Nanobody recognition of a nematode dynein light chain

A methionine on a strand stood out in a site otherwise built from helices and loops, on a dynein light chain from Rhabditomorpha. A nanobody of 116 residues was mutated against this site, each round starting from the best design so far, called the template. All structures and effects described here came from computational prediction, and none was confirmed by experiment.

Target sequence: MSGRKLSIMAFGYMQKRRRSSARRKESRRWKEPPSKALRASQIEMKSSSLEDEMTSDAIQTLSDALDKGGIENDIATYMKSTFEKKYGNNWNCIVGRNFGSHLSCVEHVHLSVSKISVLLFRCE

Starting nanobody, numbered sequentially rather than by an antibody scheme: EVQLQASGGGLVQAGGSLRLSCAASRSIRSFIEMGWYRQAPGKQRELVASIELLGTTNYPDSVKGRFAISRDNAENTVYLQMNSLKPEDTAVYYCNTKGFNGRDFWGQGTQVTVSS

Backbone model:
């Protein structure tokens, strides 16, 4: 019975704003240089309401997004687009170092790698 | 529930090869890690090979370079290619999967006997 569980997450934003915006922009690059693929053990699954195979897809998609590199929005866009292409529906993704959230959603997965949290979810 | 069926064991001469198969009752893409363990009589069960979701493989030194784990997602099957077998490799071999909640699933073993 997929999609039946609703998660209620707090909508909020912890007031962790700028420290040094130039340095934070550089430190926001997610791609590991060179050759080595991300290990699954480096990704922490904080929570998931997805079926296990979809959770695996989210982890794989995050690994692919990090390999392409870019800023946090690039990762979020890639996650959203990839899931919409494969699973349909309107997916949303938040990527950041430290944030609060409260959402009423149908499905979600919350991943952490290095110091980055990735929340992928759909509300309908 | 996950059911795992291991096969491919048997009797082989030292220096020979065997290929073990582990067929899963559901998609192997739903596990964070899959692997093979072995247990000889009177010994503790030990890891022989594992493959993580993202493709990384792990081997103990005792088999590194001789054994290779692989998987076929379309067939929901994990393989262990065992080359240059030694009498010390004689054991019951078990396949194992690990889910995201940390739960392990185990198959029935398949006997591998290596004669000198």
């Amino acid at each position: 019975m997929s999609g039946r569980k609703l998660s209620i997450m707090a909508f909020g934003y912890m007031q962790k704003r700028r420290r040094s915006s130039a340095r934070r922009k550089e430190s926001r690059r997610w791609k590991e240089p060179p050759s080595k693929a991300l290990r699954a053990s480096q990704i922490e699954m904080k929570s998931s309401s997805l079926e296990d195979e979809m959770t695996s897809d989210a982890i794989q998609t995050l690994s692919d997004a990090l390999d392409k590199g870019g800023i946090e929005n690039d990762i979020a866009t890639y996650m959203k687009s990839t899931f919409e292409k494969k699973y349909g529906n309107n997916w949303n993704c938040i990527v950041g170092r430290n944030f609060g959230s409260h959402l009423s959603c149908v499905e979600h997965v919350h991943l952490s790698v290095s110091k980055i949290s990735v929340l992928l979810f759909r509300c309908e | 529930e996950v059911q795992l069926q291991a096969s491919g064991g048997g009797l082989v001469q030292a220096g020979g090869s065997l290929r073990l198969s582990c067929a899963a009752s559901r998609s192997i893409r739903s596990f964070i890690e899959m692997g093979w363990y072995r247990q000889a009589p009177g010994k503790q069960r030990e890891l022989v090979a594992s493959i993580e979701l993202l493709g990384t493989t792990n081997y103990p030194d005792s088999v590194k370079g001789r054994f290779a784990i692989s998987r076929d997602n379309a067939e929901n099957t994990v393989y262990l290619q065992m080359n240059s077998l030694k009498p010390e490799d004689t054991a019951v071999y078990y396949c194992n999967t690990k889910g995201f909640n940390g739960r392990d699933f185990w198959g029935q073993g398949t006997q591998v006997t290596v004669s000198s």

In the starting model, binder F100 in CDR3 lay against that methionine, M45, and against target D52, T55, S56 and I59. In CDR2, binder L53 and L54 covered target I59 and its surroundings, while binder E52 paired with target R39. CDR1 supplied salt bridges from R26 to target D52 and from R29 to target E53 and D57.

Round 1. The binder mutations N58D in CDR2 and F100Y in CDR3 had a positive predicted effect, and both entered the template. The pose shifted. Y100 kept the ring's packing against target M45, D52, T55 and I59, and now formed hydrogen bonds to target S56, including its backbone. Binder N58 had grazed target R39, whereas D58 had no steady partner. The added hydroxyl offered the likelier explanation, although neither mutation was tested alone.

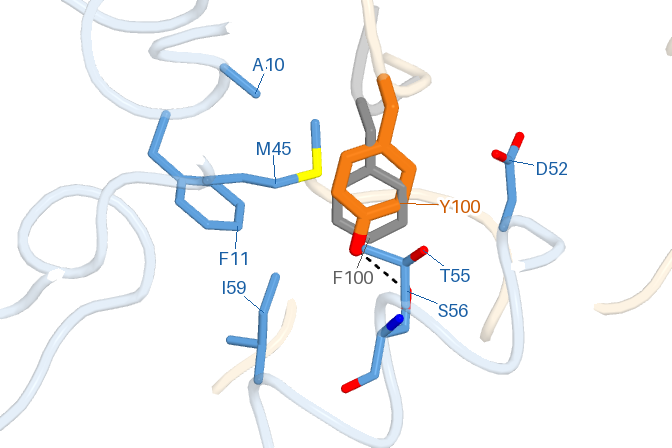
F100Y beside target M45, D52, T55, S56 and I59, with the old side chain gray, the new one orange and target residues blue. Here and below, any dashes link polar atoms that lie close in one sampled model; the text goes by what most predictions agree on, which may be fewer bonds.

Round 2. K98Q and N101G, both in CDR3, were expected to reduce affinity greatly. Binder K98 had made no steady contact and N101 had only brushed target M45, yet the variant could not be placed reliably. Lost contacts did not explain this; glycine may have loosened the loop carrying Y100.

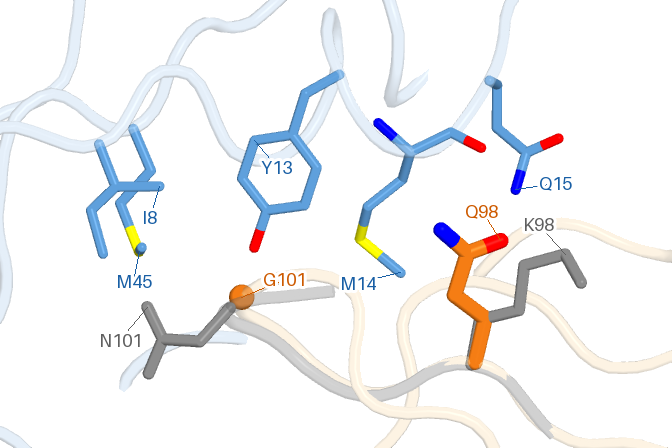
K98Q and N101G, with target Y13, M14, Q15 and M45.

Round 3. With I32F in CDR1 and D58L in CDR2, the modelled interface deteriorated sharply. Binder I32 had rested on target A40, but neither new side chain found a lasting contact. The pose shifted, and binder L54 lost its packing against target L38 and R39. The larger ring may have fitted poorly beside this target loop, though the lost charge at binder position 58 could also have mattered.

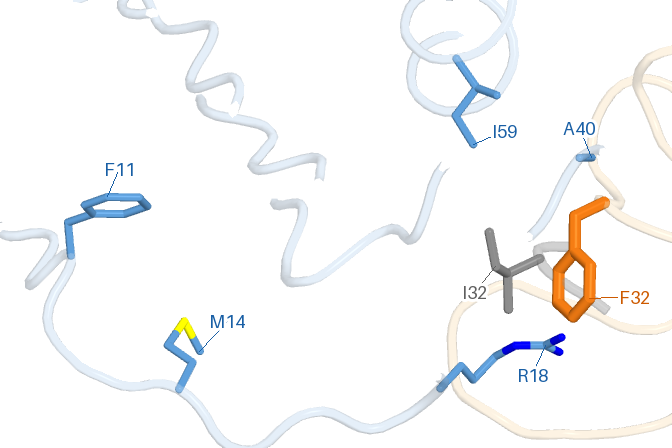
I32F, with target F11, M14, A40 and I59.

Round 4. The predicted effect of S27E in CDR1 and S50K in CDR2 was strongly negative. Binder S27 had lightly touched target E53, S50 had lacked a steady partner, and the variant had no dependable pose. A glutamate near the target's acidic helix may have been repelled, or the long lysine may have disturbed CDR2.

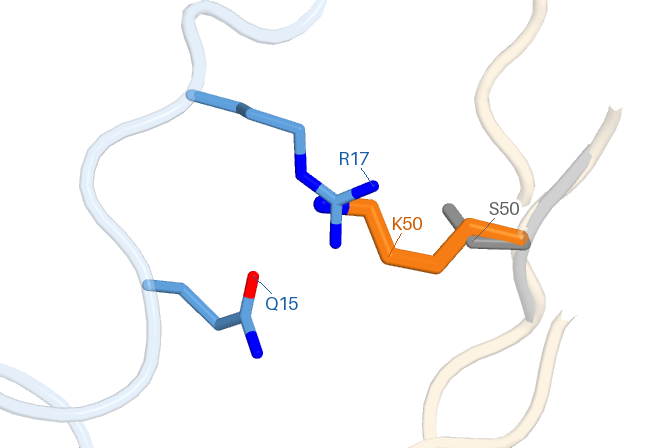
S50K, with target Q15 and R17.

Round 5. S30I in CDR1 and Y100I in CDR3 were expected to reduce affinity substantially, and left the binding orientation uncertain. Binder S30 had only skimmed target D52, E53 and S56, whereas Y100 had combined broad packing with hydrogen bonds to target S56. Isoleucine offered neither a flat ring nor a hydroxyl, a plausible cost that could not be separated from that of S30I.

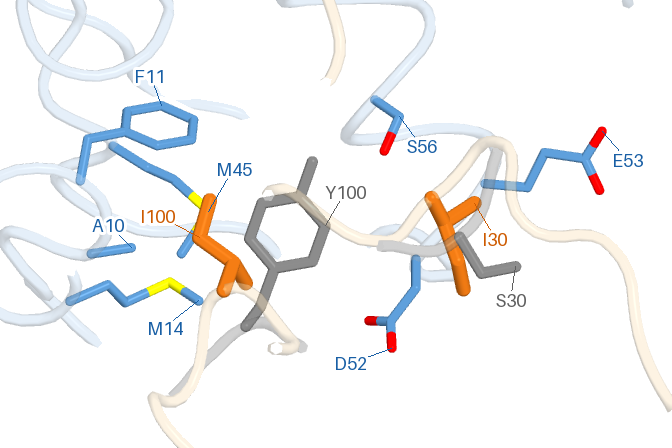
Y100I and S30I, with target M45, D52, E53 and S56.

Round 6. After T57Y in CDR2 and G99R in CDR3, the modelled interface deteriorated severely, and no trustworthy complex emerged. Neither original residue had steadily touched the target, so the contacts gave no explanation. Glycine permits unusual backbone angles, and binder G99 may have helped position the neighbouring tyrosine.

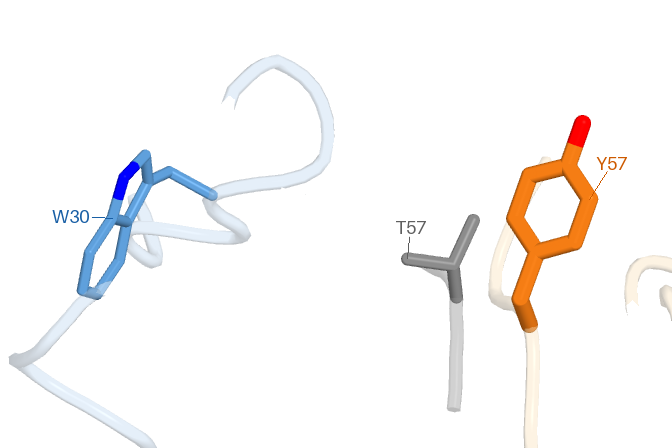
T57Y, with target W30.

Round 7. Two CDR1 mutations, S30N and E33W, had a large negative predicted effect. Binder S30 had been marginal to the interface and E33 had held no stable contact, but the variant's placement became unreliable. Exchanging a charged residue for bulky tryptophan might have reshaped the loop, although the contacts could not establish this.

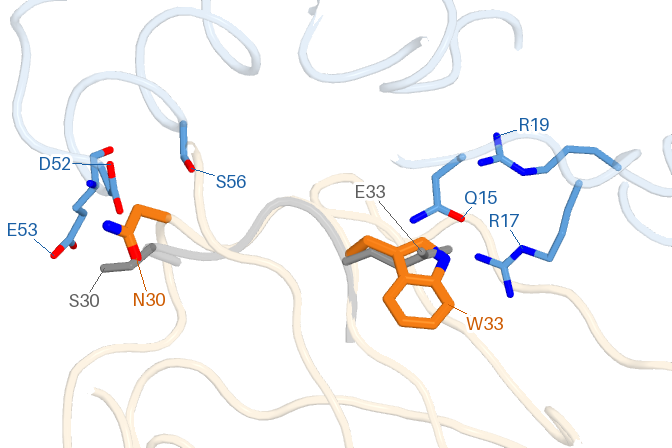
S30N and E33W, with target R17, R19, D52, E53 and S56.

Round 8. S30G in CDR1 together with G55T in CDR2 was expected to reduce affinity markedly. No convincing pose remained, although binder S30 had made only glancing contacts and G55 no steady ones. The cause may have lain in the backbone, since one loop gained a glycine while the other lost one immediately after binder L54.

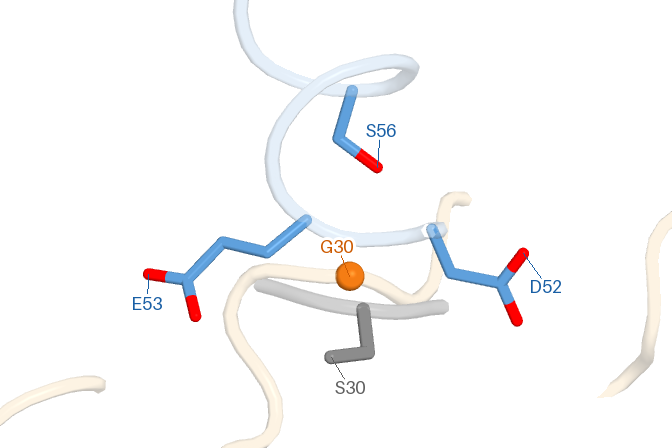
S30G, with target D52, E53 and S56.

Round 9. For E52N in CDR2 and N101L in CDR3, the predicted effect was heavily negative, with the complex poorly defined. Binder E52 had lain against target R39 and A40 and hydrogen-bonded to the A40 backbone, while N101 had scarcely reached target M45. Removing an acid beside the target's arginine was a plausible cause, but the leucine's share remained unknown.

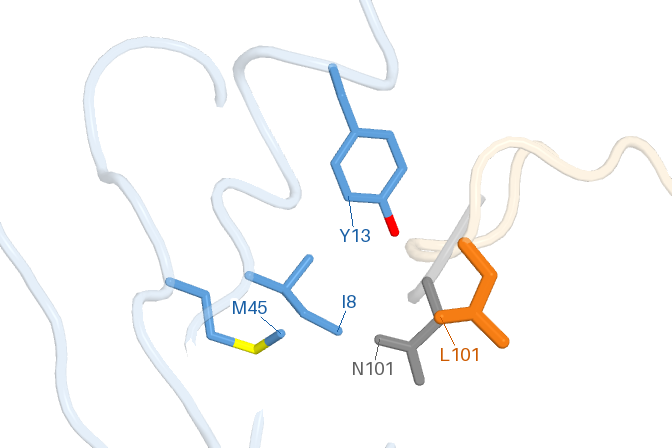
N101L, with target I8, Y13 and M45.

Round 10. I32Y in CDR1 and L53Y in CDR2 made the modelled interface deteriorate greatly. Binder I32 had contacted target A40, and L53 had sat against target S56 and I59. These surfaces suited compact aliphatic groups and may have lacked room for two tyrosines, though the variant gave no reliable structure in which to check.

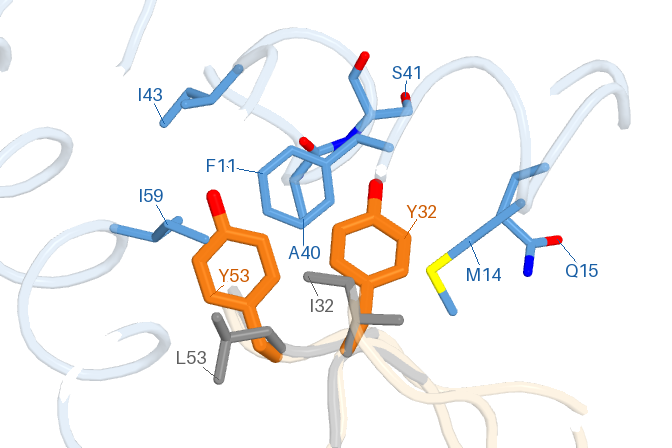
L53Y and I32Y, with target A40, S41, I43 and I59.

Round 11. L54F in CDR2 and G102F in CDR3 were expected to reduce affinity steeply, and the nanobody had no assured position. Binder L54 had nestled between target loop residues L38, R39 and A40 and helix residues Q60 and S63. A rigid ring may have fitted that space poorly. Binder G102 had made no steady contact, but replacing it could have altered CDR3.

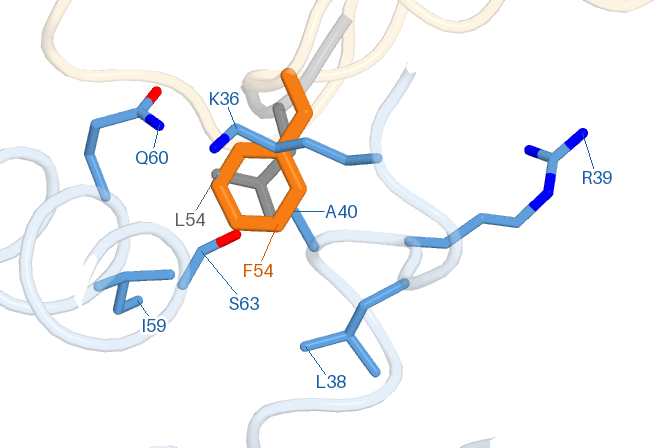
L54F, with target L38, R39, A40, I59, Q60 and S63.

Round 12. With E52D in CDR2 and K98R in CDR3, the modelled interface improved, and both mutations were carried forward. Binder D52 kept the packing and backbone hydrogen bond at target A40 but no longer lay against R39; binder R98, like the lysine, had no steady contact. As the pose shifted, binder L53 gained packing on target A40, binder I32 lost it, and binder T56 gained a hydrogen bond to the backbone of target L38. The shorter acid may have drawn CDR2 closer to the target loop, although K98R could have contributed indirectly.

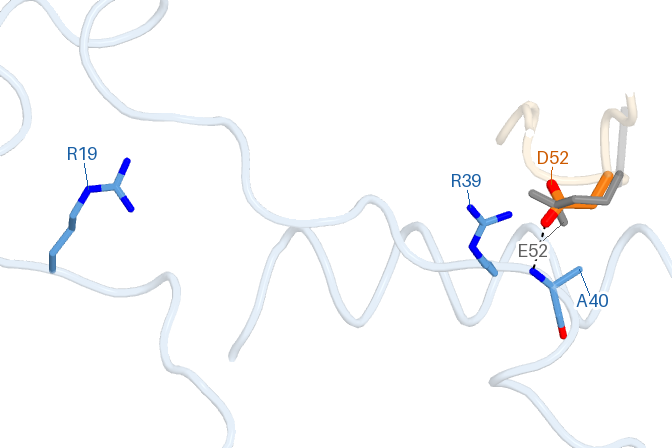
E52D, with target R19, R39 and A40.

Round 13. D52E and D58N restored two starting residues in the binder's CDR2, and the predicted effect was strongly negative. Binder D52 had held target A40, and D58 had just reached target R39; no dependable pose survived their replacement. This suggested that the short acid at 52, the charge at 58, or both mattered in this template, even though the starting design had accommodated E52 and N58.

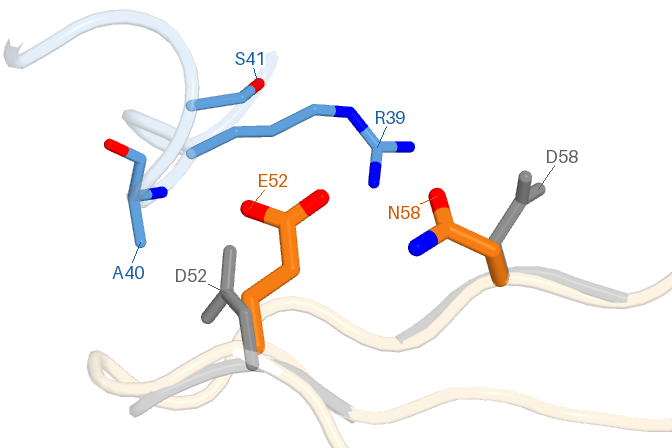
Binder D52E and D58N, with target R39, A40 and S41.

Round 14. S30K in CDR1 and D58Q in CDR2 were expected to reduce affinity considerably, and the binding geometry became uncertain. In this template binder S30 rested against target D52. Lysine might have seemed a natural partner for that acid, but it may have been too long for so close an approach. D58Q also removed a negative charge near target R39.

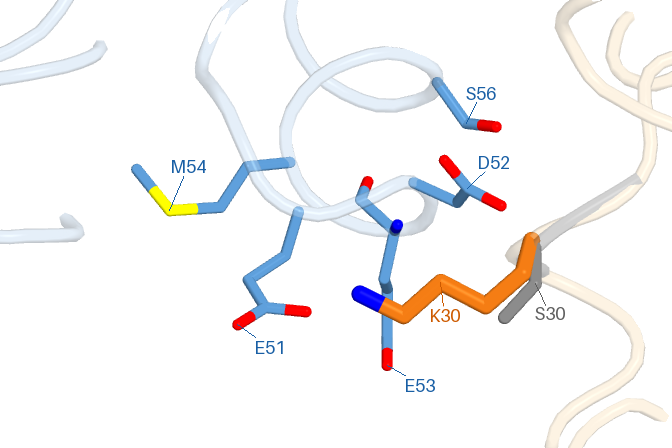
S30K, with target E51, D52, E53 and S56.

Round 15. Under R29Y in CDR1 and Y100H in CDR3, the modelled interface deteriorated drastically, leaving no credible pose. Binder R29 had formed salt bridges with target E53 and D57, which a neutral tyrosine could not replace. At binder position 100, histidine retained a ring but probably lacked the reach to combine packing around target M45 with hydrogen bonds to S56. Either loss could have sufficed.

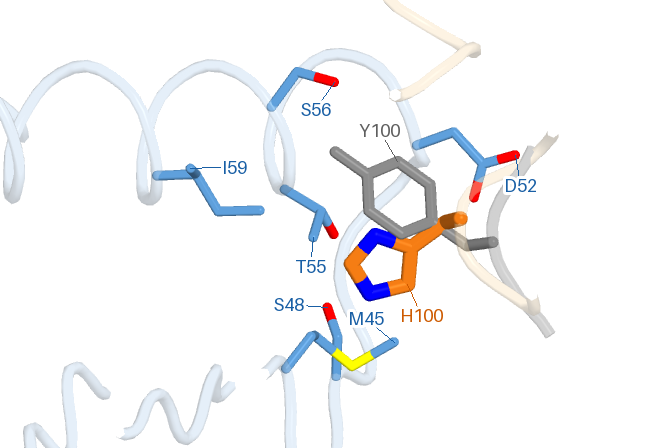
Y100H, with target M45, D52, T55, S56 and I59.

Round 16. The adjacent CDR2 mutations L53A and L54T had a large negative predicted effect. Binder L53 had covered target A40, S56 and I59, while L54 had spanned from the target loop to I59, Q60 and S63. The variant could not be positioned with confidence, probably because the smaller side chains supplied too little nonpolar surface to fill this region.

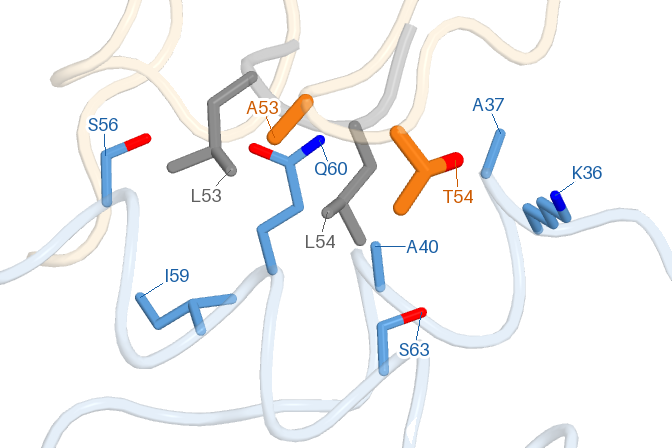
L53A and L54T, with target A40, S56, I59, Q60 and S63.

Round 17. I32P in CDR1 and L53E in CDR2 were expected to reduce affinity greatly. The nanobody adopted a different pose, in which its E53 formed salt bridges with target R97 and K115 and its P32 grazed R97. A carboxylate was presumably ill suited to the leucine's place against target A40 and I59, and proline may have distorted CDR1. New salt bridges elsewhere did not compensate.

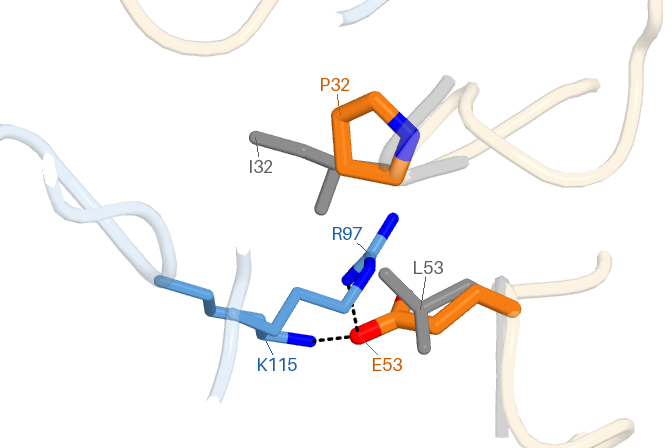
L53E and I32P, with target R97 and K115.

Round 18. When R29Y and S30K were combined in CDR1, the modelled interface deteriorated sharply and no reliable arrangement was found. The pair removed the arginine that had bridged target E53 and D57 and put a positive charge one position later, where serine had met target D52. Preserving the loop's net charge was thus insufficient, suggesting that placement and side-chain shape mattered.

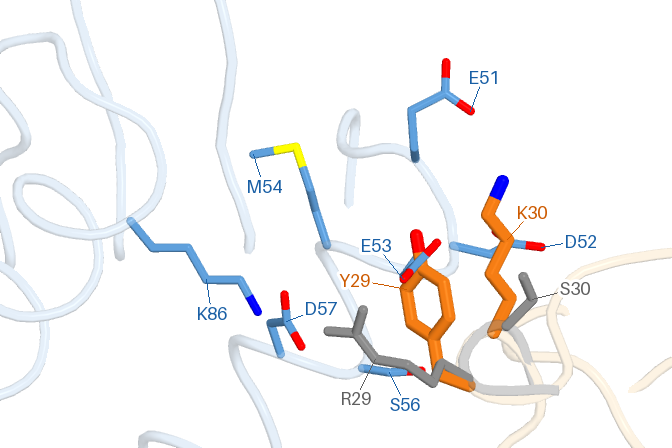
R29Y and S30K, with target D52, E53, S56, D57 and K86.

Round 19. The predicted effect of F31L in CDR1 and Y100D in CDR3 was severely negative, with the pose unresolved. Binder F31 had made only faint contact with target S56. Aspartate at binder position 100 gave up the aromatic surface and would have brought a negative charge beside target D52, making it the likelier, though unproven, cause.

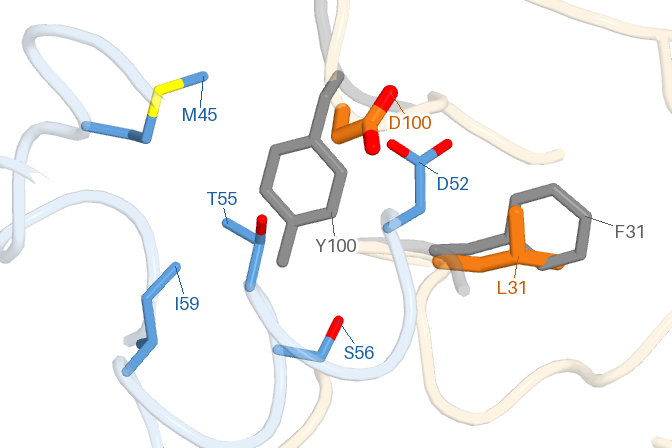
Y100D and F31L, with target M45, D52, T55, S56 and I59.

The best design was the template from round 12, which carried E52D, N58D, K98R and F100Y. Its interface was predicted with confidence, and together these mutations were expected to enhance affinity greatly over the start.

Final sequence: EVQLQASGGGLVQAGGSLRLSCAASRSIRSFIEMGWYRQAPGKQRELVASIDLLGTTDYPDSVKGRFAISRDNAENTVYLQMNSLKPEDTAVYYCNTRGYNGRDFWGQGTQVTVSS

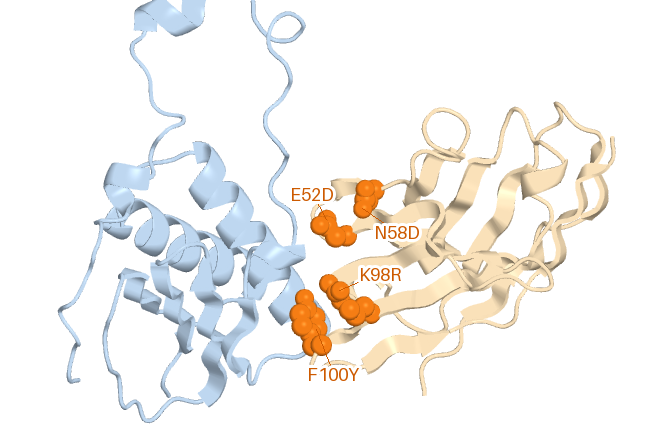
The whole final complex, with the target pale blue, the binder pale orange and side chains that differ from the start as orange spheres.

The predictions favored an interface shared among all three binder loops. In CDR3, they favored tyrosine at 100, with its ring against target M45, D52, T55 and I59 and hydrogen bonds to S56. In CDR1, they favored arginine at 29, which paired with target E53 and D57 despite the nearby like charge of K86, followed by a small serine at 30. In CDR2, they favored leucines at 53 and 54 between the target's loop and helix, flanked by aspartate at 52 and threonine at 56, which hydrogen-bonded to the backbone of target A40 and L38 respectively. Binder D58 and R98 accompanied the gains without a steady contact of their own.

Because mutations came in pairs, these preferences remained inferences. The predictions disfavored variants that removed the binder's R29 or Y100, shrank, enlarged or charged its two leucines, or put an aromatic ring at 32. Variants that added bulk or exchanged glycines beside the contact residues also fared poorly, even at positions that hardly met the target. What the predictions favored was conservative change, such as an added hydroxyl or a shorter acid, that kept the nonpolar packing and accompanied it with hydrogen bonds to the target's backbone.